# Shaping a minibinder against a Dyadobacter DUF4440 protein

The binder covers a surface of strands and loops on its target, a DUF4440 domain-containing protein from Dyadobacter. This surface offers exposed backbone, aromatic rings and polar amide side chains. What should a 76-residue minibinder set against them?

Target sequence: MKQLMTIFLLAIATTAFAQNNPPQPIDGTDCSNLFFKALLEEDANAISGLISNDFTVTNFNGSTIDARALQQAVTQGYIIVDSGMLTGTRTRTYGDVAIVQGIWNVSARIQNNGFNGDVAYTSVCMRSGGNWRVVTVQLTPAQ

Starting binder: SALDGLSDAELEAFEGAATIMQMRIANVRRYGPEALKRNRFEFSPESQAMLEKVEESPELMRAFLERLAELDRQAQ

A model of the two together, with the target as the first chain:
């Protein structure tokens, strides 16, 4: 009786811990994909775990925002991604650096203003200490 | 300055309208005006109301045009 209860409780605890652990990127492509997924989900905590301390994103107008500004913009609702799909993703890997490029078909609001279109993206991801992080993203509306 | 009379919400709408306007202009410069059929930029109701306020105020219009020029320089 005691042994069965102990095994049952351990199984429950193990399942709960596994369900609560955020996914870690398995490679540079996955790191970039999870970053865009975290934007879609408005998950500022996931974003914080996916970007480097010196992260930047360069927007359509050439303005650059850093990790803190991005996290605040997501938390405060200044950037909301309503829908987004990544297509044509191609990755070049140079050791611990991955350059991930593709098309982001996106519907978003930026300070409540809407954008709908295809955005060419370049993500630079780096593995450090066994962990992949996004170091920078360049966004340009596609033709 | 003309911006001193705006509330925080109006300042956000002013900045948002300028940002979206500059992005549309940059898209047209890069790809021509037909690119706006594929890349749609929409002003929020707050941004549209601010644009109407800007259109009625020479002081706000001057500030708005100066902000657009600044954003354009940053994009180059």
């Amino acid at each position: 009786m005691k042994q069965l209860m102990t095994i049952f409780l351990l199984a429950i605890a193990t399942t709960a811990f596994a369900q609560n652990n955020p996914p870690q990127p398995i490679d540079g492509t996955d790191c970039s994909n999870l970053f865009f997924k975290a934007l879609l989900e408005e998950d500022a905590n996931a974003i914080s775990g996916l970007i480097s301390n010196d992260f930047t994103v360069t927007n359509f107008n050439g303005s650059t925002i850093d990790a803190r500004a991005l996290q605040q913009a997501v938390t405060q609702g200044y950037i909301i991604v309503d829908s987004g799909m990544l297509t044509g993703t191609r990755t070049r890997t140079y050791g611990d650096v991955a350059i991930v490029q593709g098309i982001w078909n996106v519907s978003a609001r930026i300070q409540n203003n809407g954008f709908n279109g295809d955005v060419a993206y370049t993500s630079v991801c780096m593995r450090s200490g066994g962990n992949w992080r996004v170091v920078t993203v360049q966004l340009t509306p596609a033709q | 300055s003309a911006l001193d009379g705006l509330s925080d919400a109006e300042l956000e709408a002013f900045e948002g309208a300028a940002t979206i306007m500059q992005m549309r202009i940059a898209n047209v410069r890069r790809y021509g005006p037909e690119a706006l059929k594929r890349n749609r930029f929409e002003f929020s109701p707050e941004s549209q109301a601010m644009l109407e306020k800007v259109e009625e105020s020479p002081e706000l219009m001057r500030a708005f045009l100066e902000r657009l020029a600044e954003l354009d320089r940053q994009a180059q």

All structures and binding effects here are predicted by computation, and none is measured. Each trial makes substitutions in the best design so far, and only those predicted to improve binding are carried forward.

## Trial 1

What happens if we change tyrosine 31 to phenylalanine and alanine 75 to leucine? Tyr31 lies along target Pro141, Ala142 and Gln143, hydrogen-bonding to the Pro141 backbone. Ala75 touches target Asn61.

Result: The pair is predicted to impair binding, and no reliable bound structure emerges. Losing the tyrosine hydroxyl may matter, but neither substitution is tested alone.

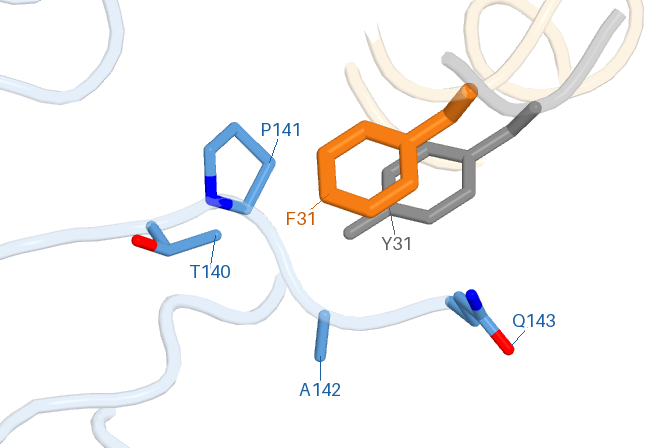
Tyrosine 31 to phenylalanine, with the old side chain gray, the new one orange, and target Thr140 through Gln143 blue. These views use one predicted model apiece and draw its polar contacts as dashes; the text counts only contacts that most of the models share.

## Trial 2

What about asparagine 27 to alanine with serine 47 to proline? Asn27 grazes target Pro141, and Ser47, in the second helix, hydrogen-bonds to target Asn113.

Result: This is predicted to impair binding, leaving the binder's placement uncertain. Proline lacks a hydroxyl and can distort helices, making it a plausible cause.

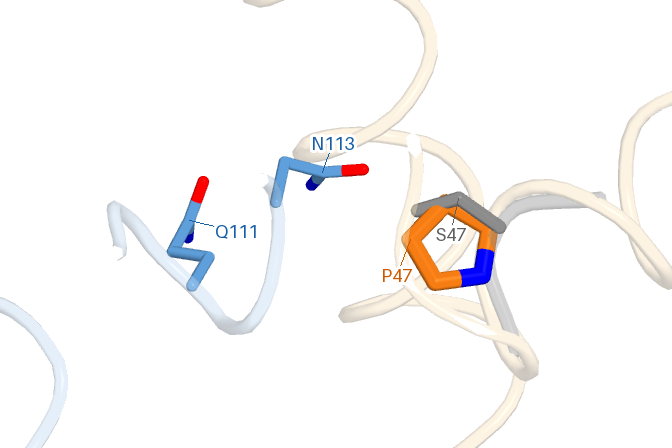
Serine 47 to proline, overlaid on the earlier pose, near target Gln111 and Asn113.

## Trial 3

How does asparagine 27 to serine fare with asparagine 39 to isoleucine? Asn27 grazes target Pro141. The loop residue Asn39 touches target Phe115 and hydrogen-bonds to the backbone of target Ala142.

Result: Binding is predicted to improve, and both substitutions stay. Ile39 nestles among target Phe60, Phe115, Gly117 and Pro141, while Ser27 brushes Phe60. Binder Arg38 gains a backbone hydrogen bond with target Asp118, though Tyr31 loses its bond to target Pro141. Isoleucine probably suits this nonpolar patch, but serine may contribute too.

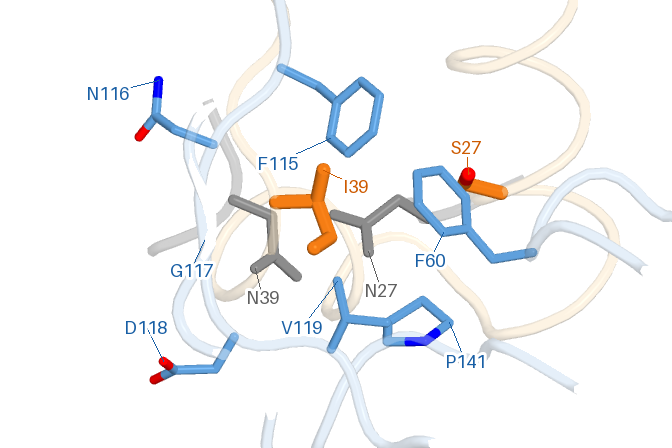
Asparagine 39 to isoleucine and asparagine 27 to serine, near target Phe60, Phe115 and Pro141.

## Trial 4

What do you expect from isoleucine 20 to phenylalanine and alanine 75 to isoleucine? Ile20, in the first helix, meets target Asn113. Ala75, in the third, now rests against target Gly62 and Ser63.

Result: Predicted binding is about the same. Phe20 still meets target Asn113, and Ile75 touches target Asn61 and Ser63. The added bulk seems to find little new nonpolar surface.

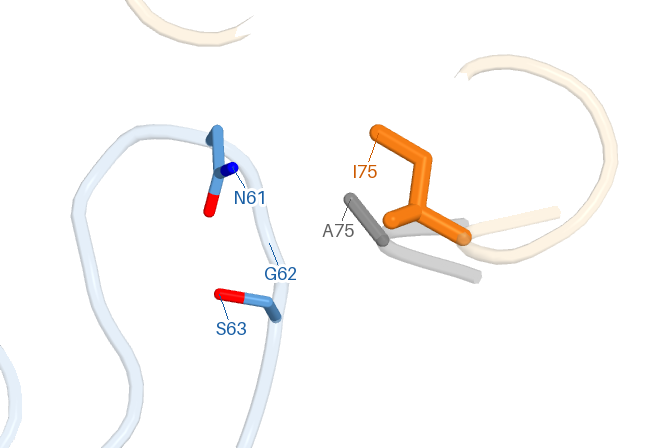
Alanine 75 to isoleucine, beside target Asn61, Gly62 and Ser63.

## Trial 5

What if isoleucine 20 to phenylalanine comes with alanine 26 to glycine? Ile20 touches target Asn113, and Ala26, on the same helix, touches target Asn61.

Result: Together they are predicted to improve binding, and both are kept. Phe20 spans target Asn113, Gly114 and Phe115, Gly26 skims target Phe60 and Asn61, and binder Arg30 reaches target Gly62. Removing the methyl group may let the helix settle differently.

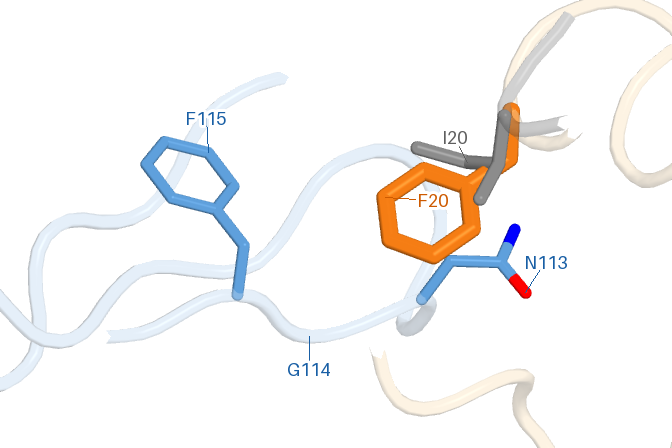
Isoleucine 20 to phenylalanine, with the old binder overlaid on the new pose, near target Asn113 through Phe115.

## Trial 6

Where do glycine 26 to leucine and serine 27 to threonine take us? Both existing residues only brush target Phe60 and Asn61.

Result: The substitutions are predicted to impair binding. Leu26 meets target Asn61 and Thr27 meets target Phe60, but binder Gln22 loses its hydrogen bond to Asn61, and binder Phe20 leaves target Phe115. Extra bulk here may displace neighboring contacts.

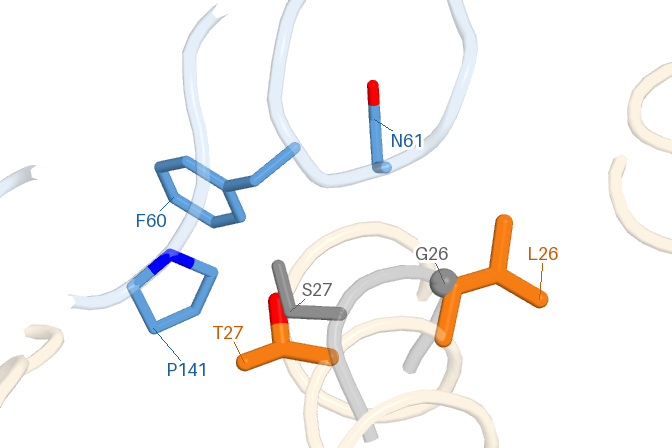
Glycine 26 to leucine and serine 27 to threonine, near target Phe60, Asn61 and Pro141.

## Trial 7

What does glycine 16 to alanine do? Gly16, in the first helix, makes only glancing contact with target Gln111 and Asn113.

Result: This substitution is predicted to improve binding and joins the best design so far. Ala16 rests against target Gln111, and its backbone hydrogen-bonds to target Asn113. The methyl group probably fills a small gap while steadying the helix.

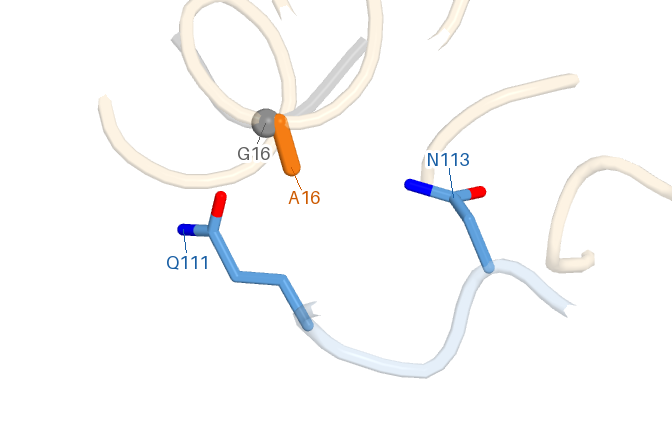
Glycine 16 to alanine, beside target Gln111 and Asn113.

## Trial 8

How about methionine 23 to glutamate with arginine 40 to phenylalanine? Met23 sits among target Phe60, Asn61, Ile110 and Phe115. Arg40, in the binder's strand, pairs backbone to backbone with target Asn116.

Result: The pair is predicted to impair binding severely, with no dependable bound arrangement. Burying glutamate's charge among nonpolar groups is a likely cost, though this trial cannot separate the substitutions.

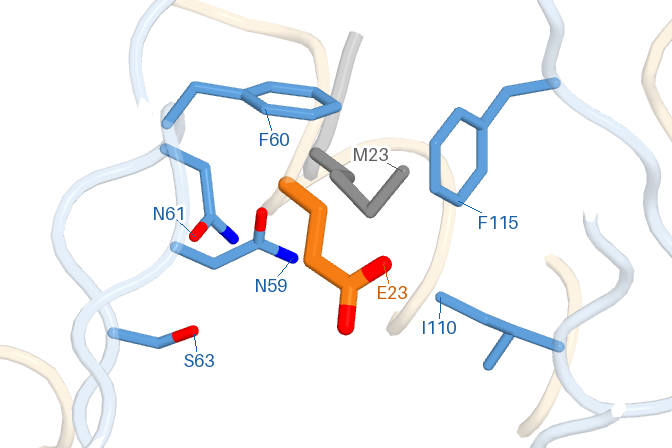
Methionine 23 to glutamate, overlaid on the earlier pose, near target Phe60, Asn61, Ile110 and Phe115.

## Trial 9

What follows from alanine 17 to histidine and arginine 40 to histidine? Ala17 grazes target Asn113, and Arg40 makes its backbone bond with target Asn116.

Result: These substitutions are predicted to impair binding. Each histidine keeps its predecessor's contact, so the contacts do not explain the loss.

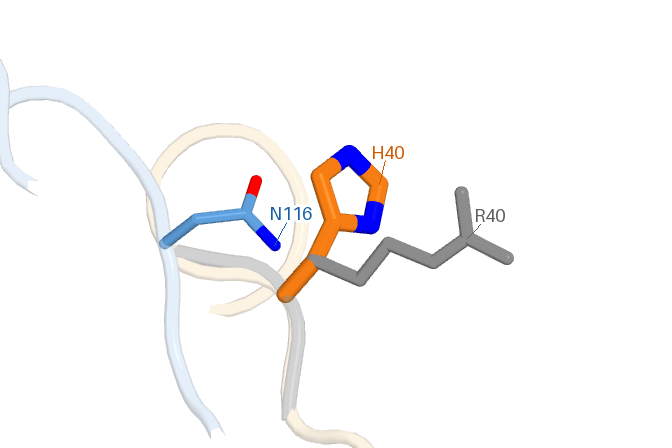
Arginine 40 to histidine, opposite target Asn116.

## Trial 10

How do isoleucine 39 to valine and phenylalanine 41 to tyrosine fare? Ile39 currently contacts target Phe115, Gly117 and Pro141, while Phe41, in the strand, meets target Phe60.

Result: Predicted binding hardly changes. Val39 touches target Phe60, Phe115 and Pro141, and Tyr41 touches Phe115. These similar side chains apparently cover the patch about equally well.

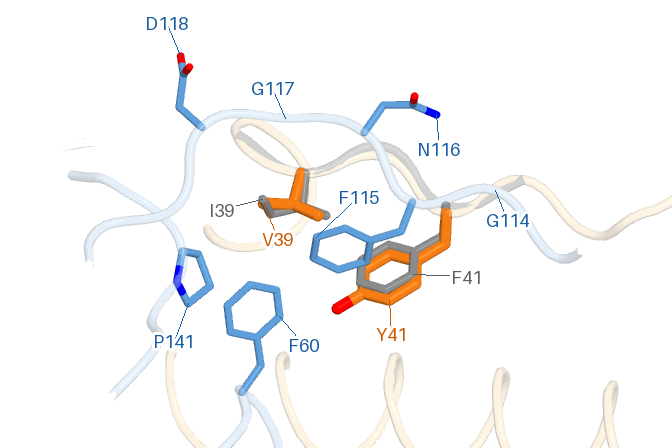
Isoleucine 39 to valine and phenylalanine 41 to tyrosine, near target Phe60, Phe115 and Pro141.

## Trial 11

What if arginine 40 to phenylalanine accompanies phenylalanine 43 to valine? Arg40 pairs with the backbone of target Asn116, and the loop residue Phe43 skims target Asn113.

Result: Binding is predicted to stay about level. Both contacts persist, and a backbone bond needs no particular side chain. Tolerance of Phe40 here points to Glu23 as the likelier problem in trial 8.

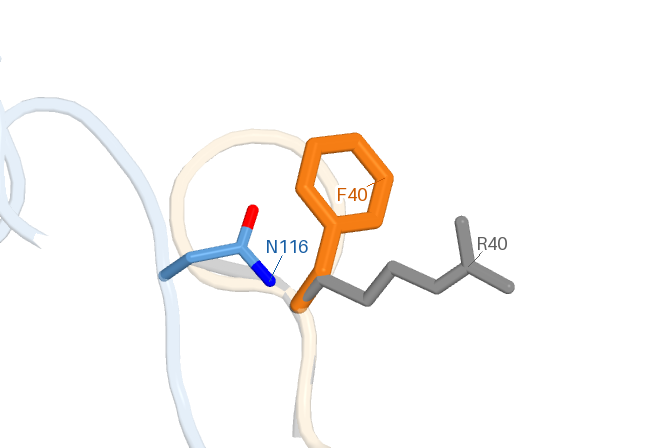
Arginine 40 to phenylalanine, opposite target Asn116.

## Trial 12

What do you expect from glutamine 22 to arginine? Gln22 reaches from the first helix to hydrogen-bond with target Asn61.

Result: On its own, this substitution is predicted to impair binding greatly. Arg22 finds no stable partner, binder Arg30 loses contact with target Asn61, and binder Ala35 leaves target Pro141. Glutamine's neutral amide probably offers a reach and geometry that the longer, charged arginine cannot match.

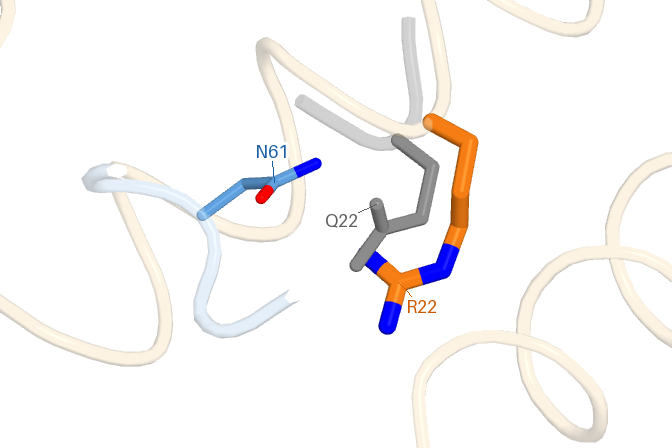
Glutamine 22 to arginine, beside target Asn61.

## Trial 13

What about phenylalanine 20 to leucine with alanine 75 to asparagine? Phe20 lies across target Asn113, Gly114 and Phe115, while Ala75 touches target Ser63.

Result: Predicted binding is essentially unchanged. Leu20 retains only target Asn113, and Asn75 keeps target Ser63. Binder Thr19 gains a hydrogen bond to target Gln111, perhaps offsetting the reduced coverage.

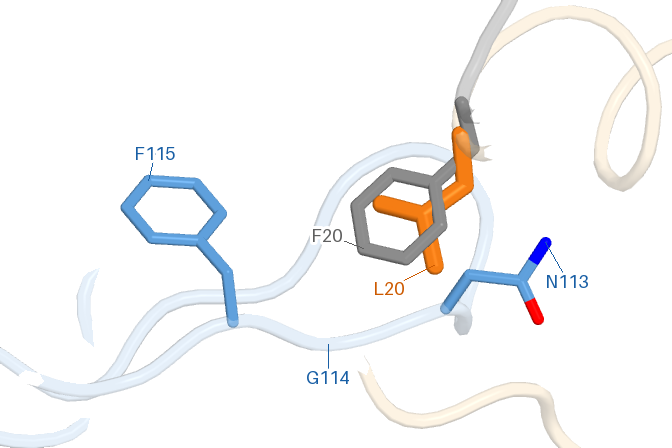
Phenylalanine 20 to leucine, near target Asn113, Gly114 and Phe115.

## Trial 14

Where do arginine 38 to glycine and alanine 75 to isoleucine lead? Arg38, in a loop, shares a backbone bond with target Asp118 and rests on target Ala142, hydrogen-bonding to its backbone. Ala75 touches target Ser63.

Result: The pair is predicted to improve binding and is carried forward. Gly38 only skims target Asn116 through Asp118, but Ile75 covers target Asn61, Gly62 and Ser63, and binder Leu36 settles onto target Phe60 and Pro141. Glycine may free the loop to repack. Ile75 brings no evident gain in trial 4, but its context differs here, so the credit remains shared.

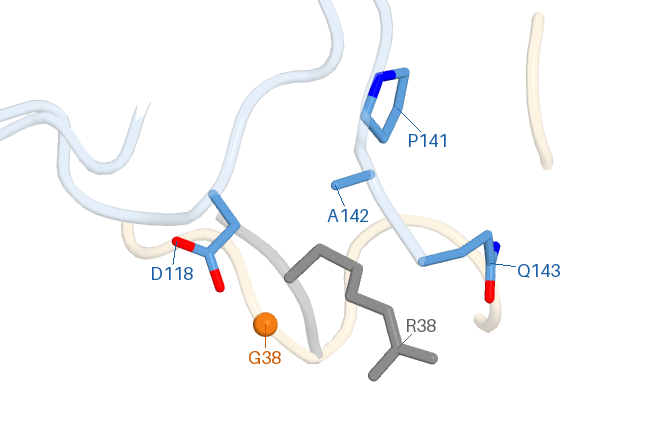
Arginine 38 to glycine, near target Asp118 and Pro141 through Gln143.

## Trial 15

What happens with leucine 36 to phenylalanine and serine 47 to methionine? Leu36 lies against target Phe60 and Pro141, and Ser47 hydrogen-bonds to target Asn113.

Result: This is predicted to impair binding sharply. Phe36 keeps the same partners, but Met47 merely brushes target Gln111 and Asn113, and binder Ala16 also loses its bond to Asn113. Disrupted hydrogen bonding around that asparagine is the likelier cause.

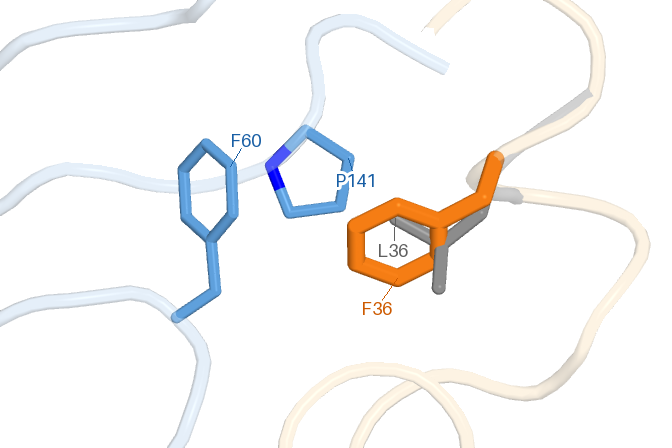
Leucine 36 to phenylalanine, beside target Phe60 and Pro141.

## Trial 16

How do glutamine 22 to leucine and arginine 30 to lysine fare? Gln22 hydrogen-bonds to target Asn61. Arg30 bonds to the backbone of target Phe60 and lies along target Asn61 and Gly62.

Result: Together they are predicted to impair binding. Both replacements only graze this target loop. Leucine cannot supply the amide's hydrogen bond, and lysine lacks arginine's broad guanidinium group, so either could be responsible.

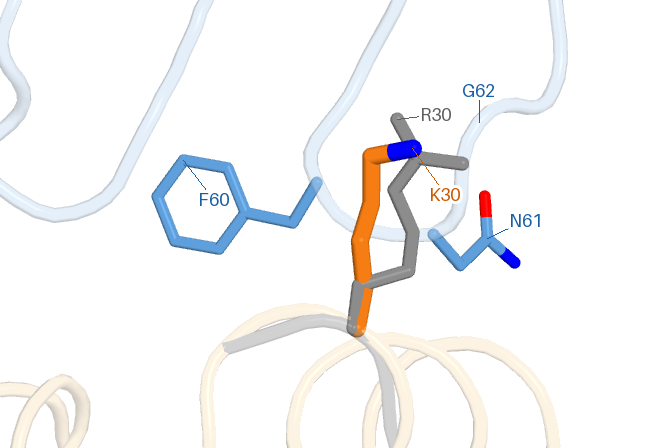
Arginine 30 to lysine, with the old binder overlaid on the new pose, near target Phe60 through Gly62.

## Trial 17

What follows from glycine 5 to alanine and valine 54 to isoleucine? Neither Gly5, in a loop, nor Val54, in the second helix, consistently touches the target.

Result: Predicted binding stays much the same. The replacements also make no lasting target contact, which probably explains why.

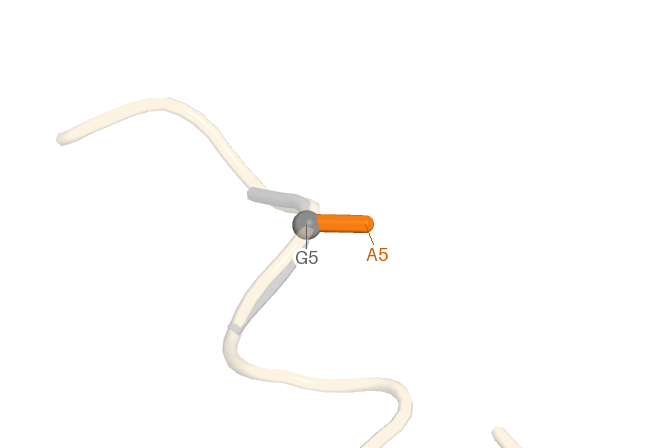
Glycine 5 to alanine, with no target residue near enough to draw.

## Trial 18

What about glutamate 42 to glutamine with serine 47 to tyrosine? Glu42 pairs backbone to backbone with target Gly114, and Ser47 hydrogen-bonds to target Asn113.

Result: The substitutions are predicted to impair binding severely. Gln42 keeps the pairing and adds a bond to the backbone of target Phe115. Tyr47, however, leans on target Asn113 without hydrogen-bonding, and binder Ala16 loses its bond there. As in trial 15, a bulky replacement for serine seems to disturb this polar site.

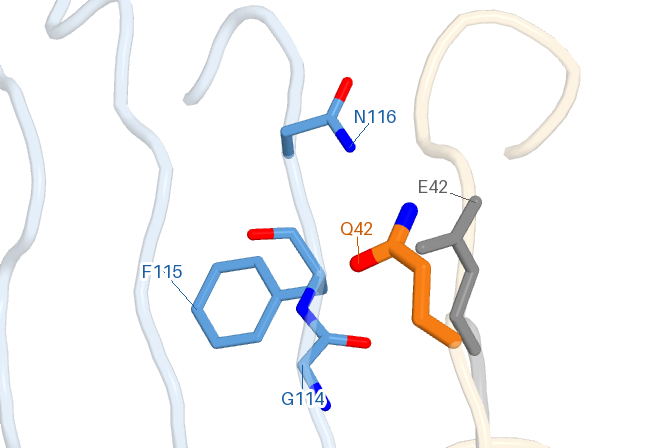
Glutamate 42 to glutamine, near target Gly114, Phe115 and Asn116.

## Trial 19

What do you expect from alanine 17 to serine and phenylalanine 20 to threonine? Ala17 grazes target Asn113, and Phe20 rests against it.

Result: The pair is predicted to impair binding. Ser17 still grazes target Asn113 and Thr20 adds a hydrogen bond to it, but binder Leu36 leaves target Phe60, and binder Ile39 leaves target Phe115 and Gly117. New polar contact apparently fails to repay the lost packing.

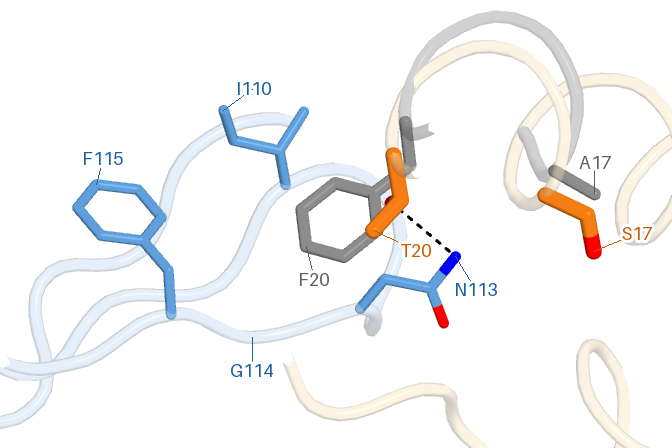
Phenylalanine 20 to threonine and alanine 17 to serine, near target Ile110, Asn113 and Phe115.

## What does this target want from a binder?

The best design overall comes from trial 14. It carries the new residues Ala16, Phe20, Gly26, Ser27, Gly38, Ile39 and Ile75. Its interface is modelled with confidence, and it is predicted to bind far better than the starting design.

Final binder: SALDGLSDAELEAFEAAATFMQMRIGSVRRYGPEALKGIRFEFSPESQAMLEKVEESPELMRAFLERLAELDRQIQ

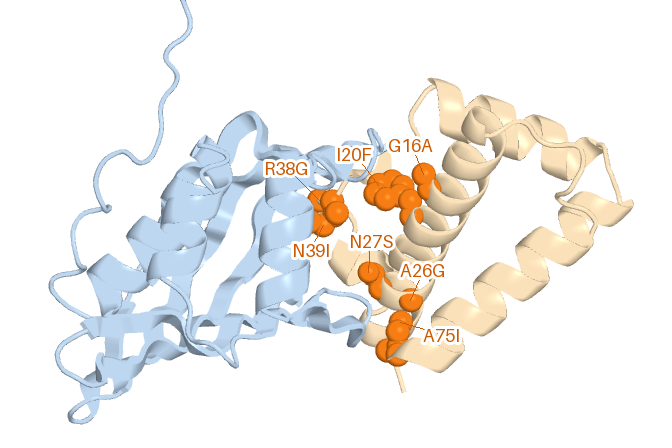
The final complex, with the target pale blue, the binder pale orange, and side chains that differ from the start as orange spheres.

The predictions favor nonpolar cover for target Phe60, Ile110, Phe115 and Pro141, supplied by binder Met23, Tyr31, Leu36, Ile39 and Phe41. Alongside it, binder positions 40 and 42 pair through their backbones with target Asn116 and Gly114.

Around this core, they favor closely fitted polar groups: binder Gln22 and Arg30 at target Asn61 and the Phe60 backbone, and the small Ser47 with the backbones of Ala16 and Ser44 at target Asn113. They also favor small residues at binder positions 26, 27 and 38, and phenylalanine or leucine at 20, while 75 accepts several side chains. Those last preferences rest on paired substitutions.

The predictions argue against arginine at binder position 22 and, less directly, against charge at 23, bulk at 26 and 27, and proline or large side chains at 47. A new contact is expected to help little if it displaces the packing and hydrogen bonds already in place.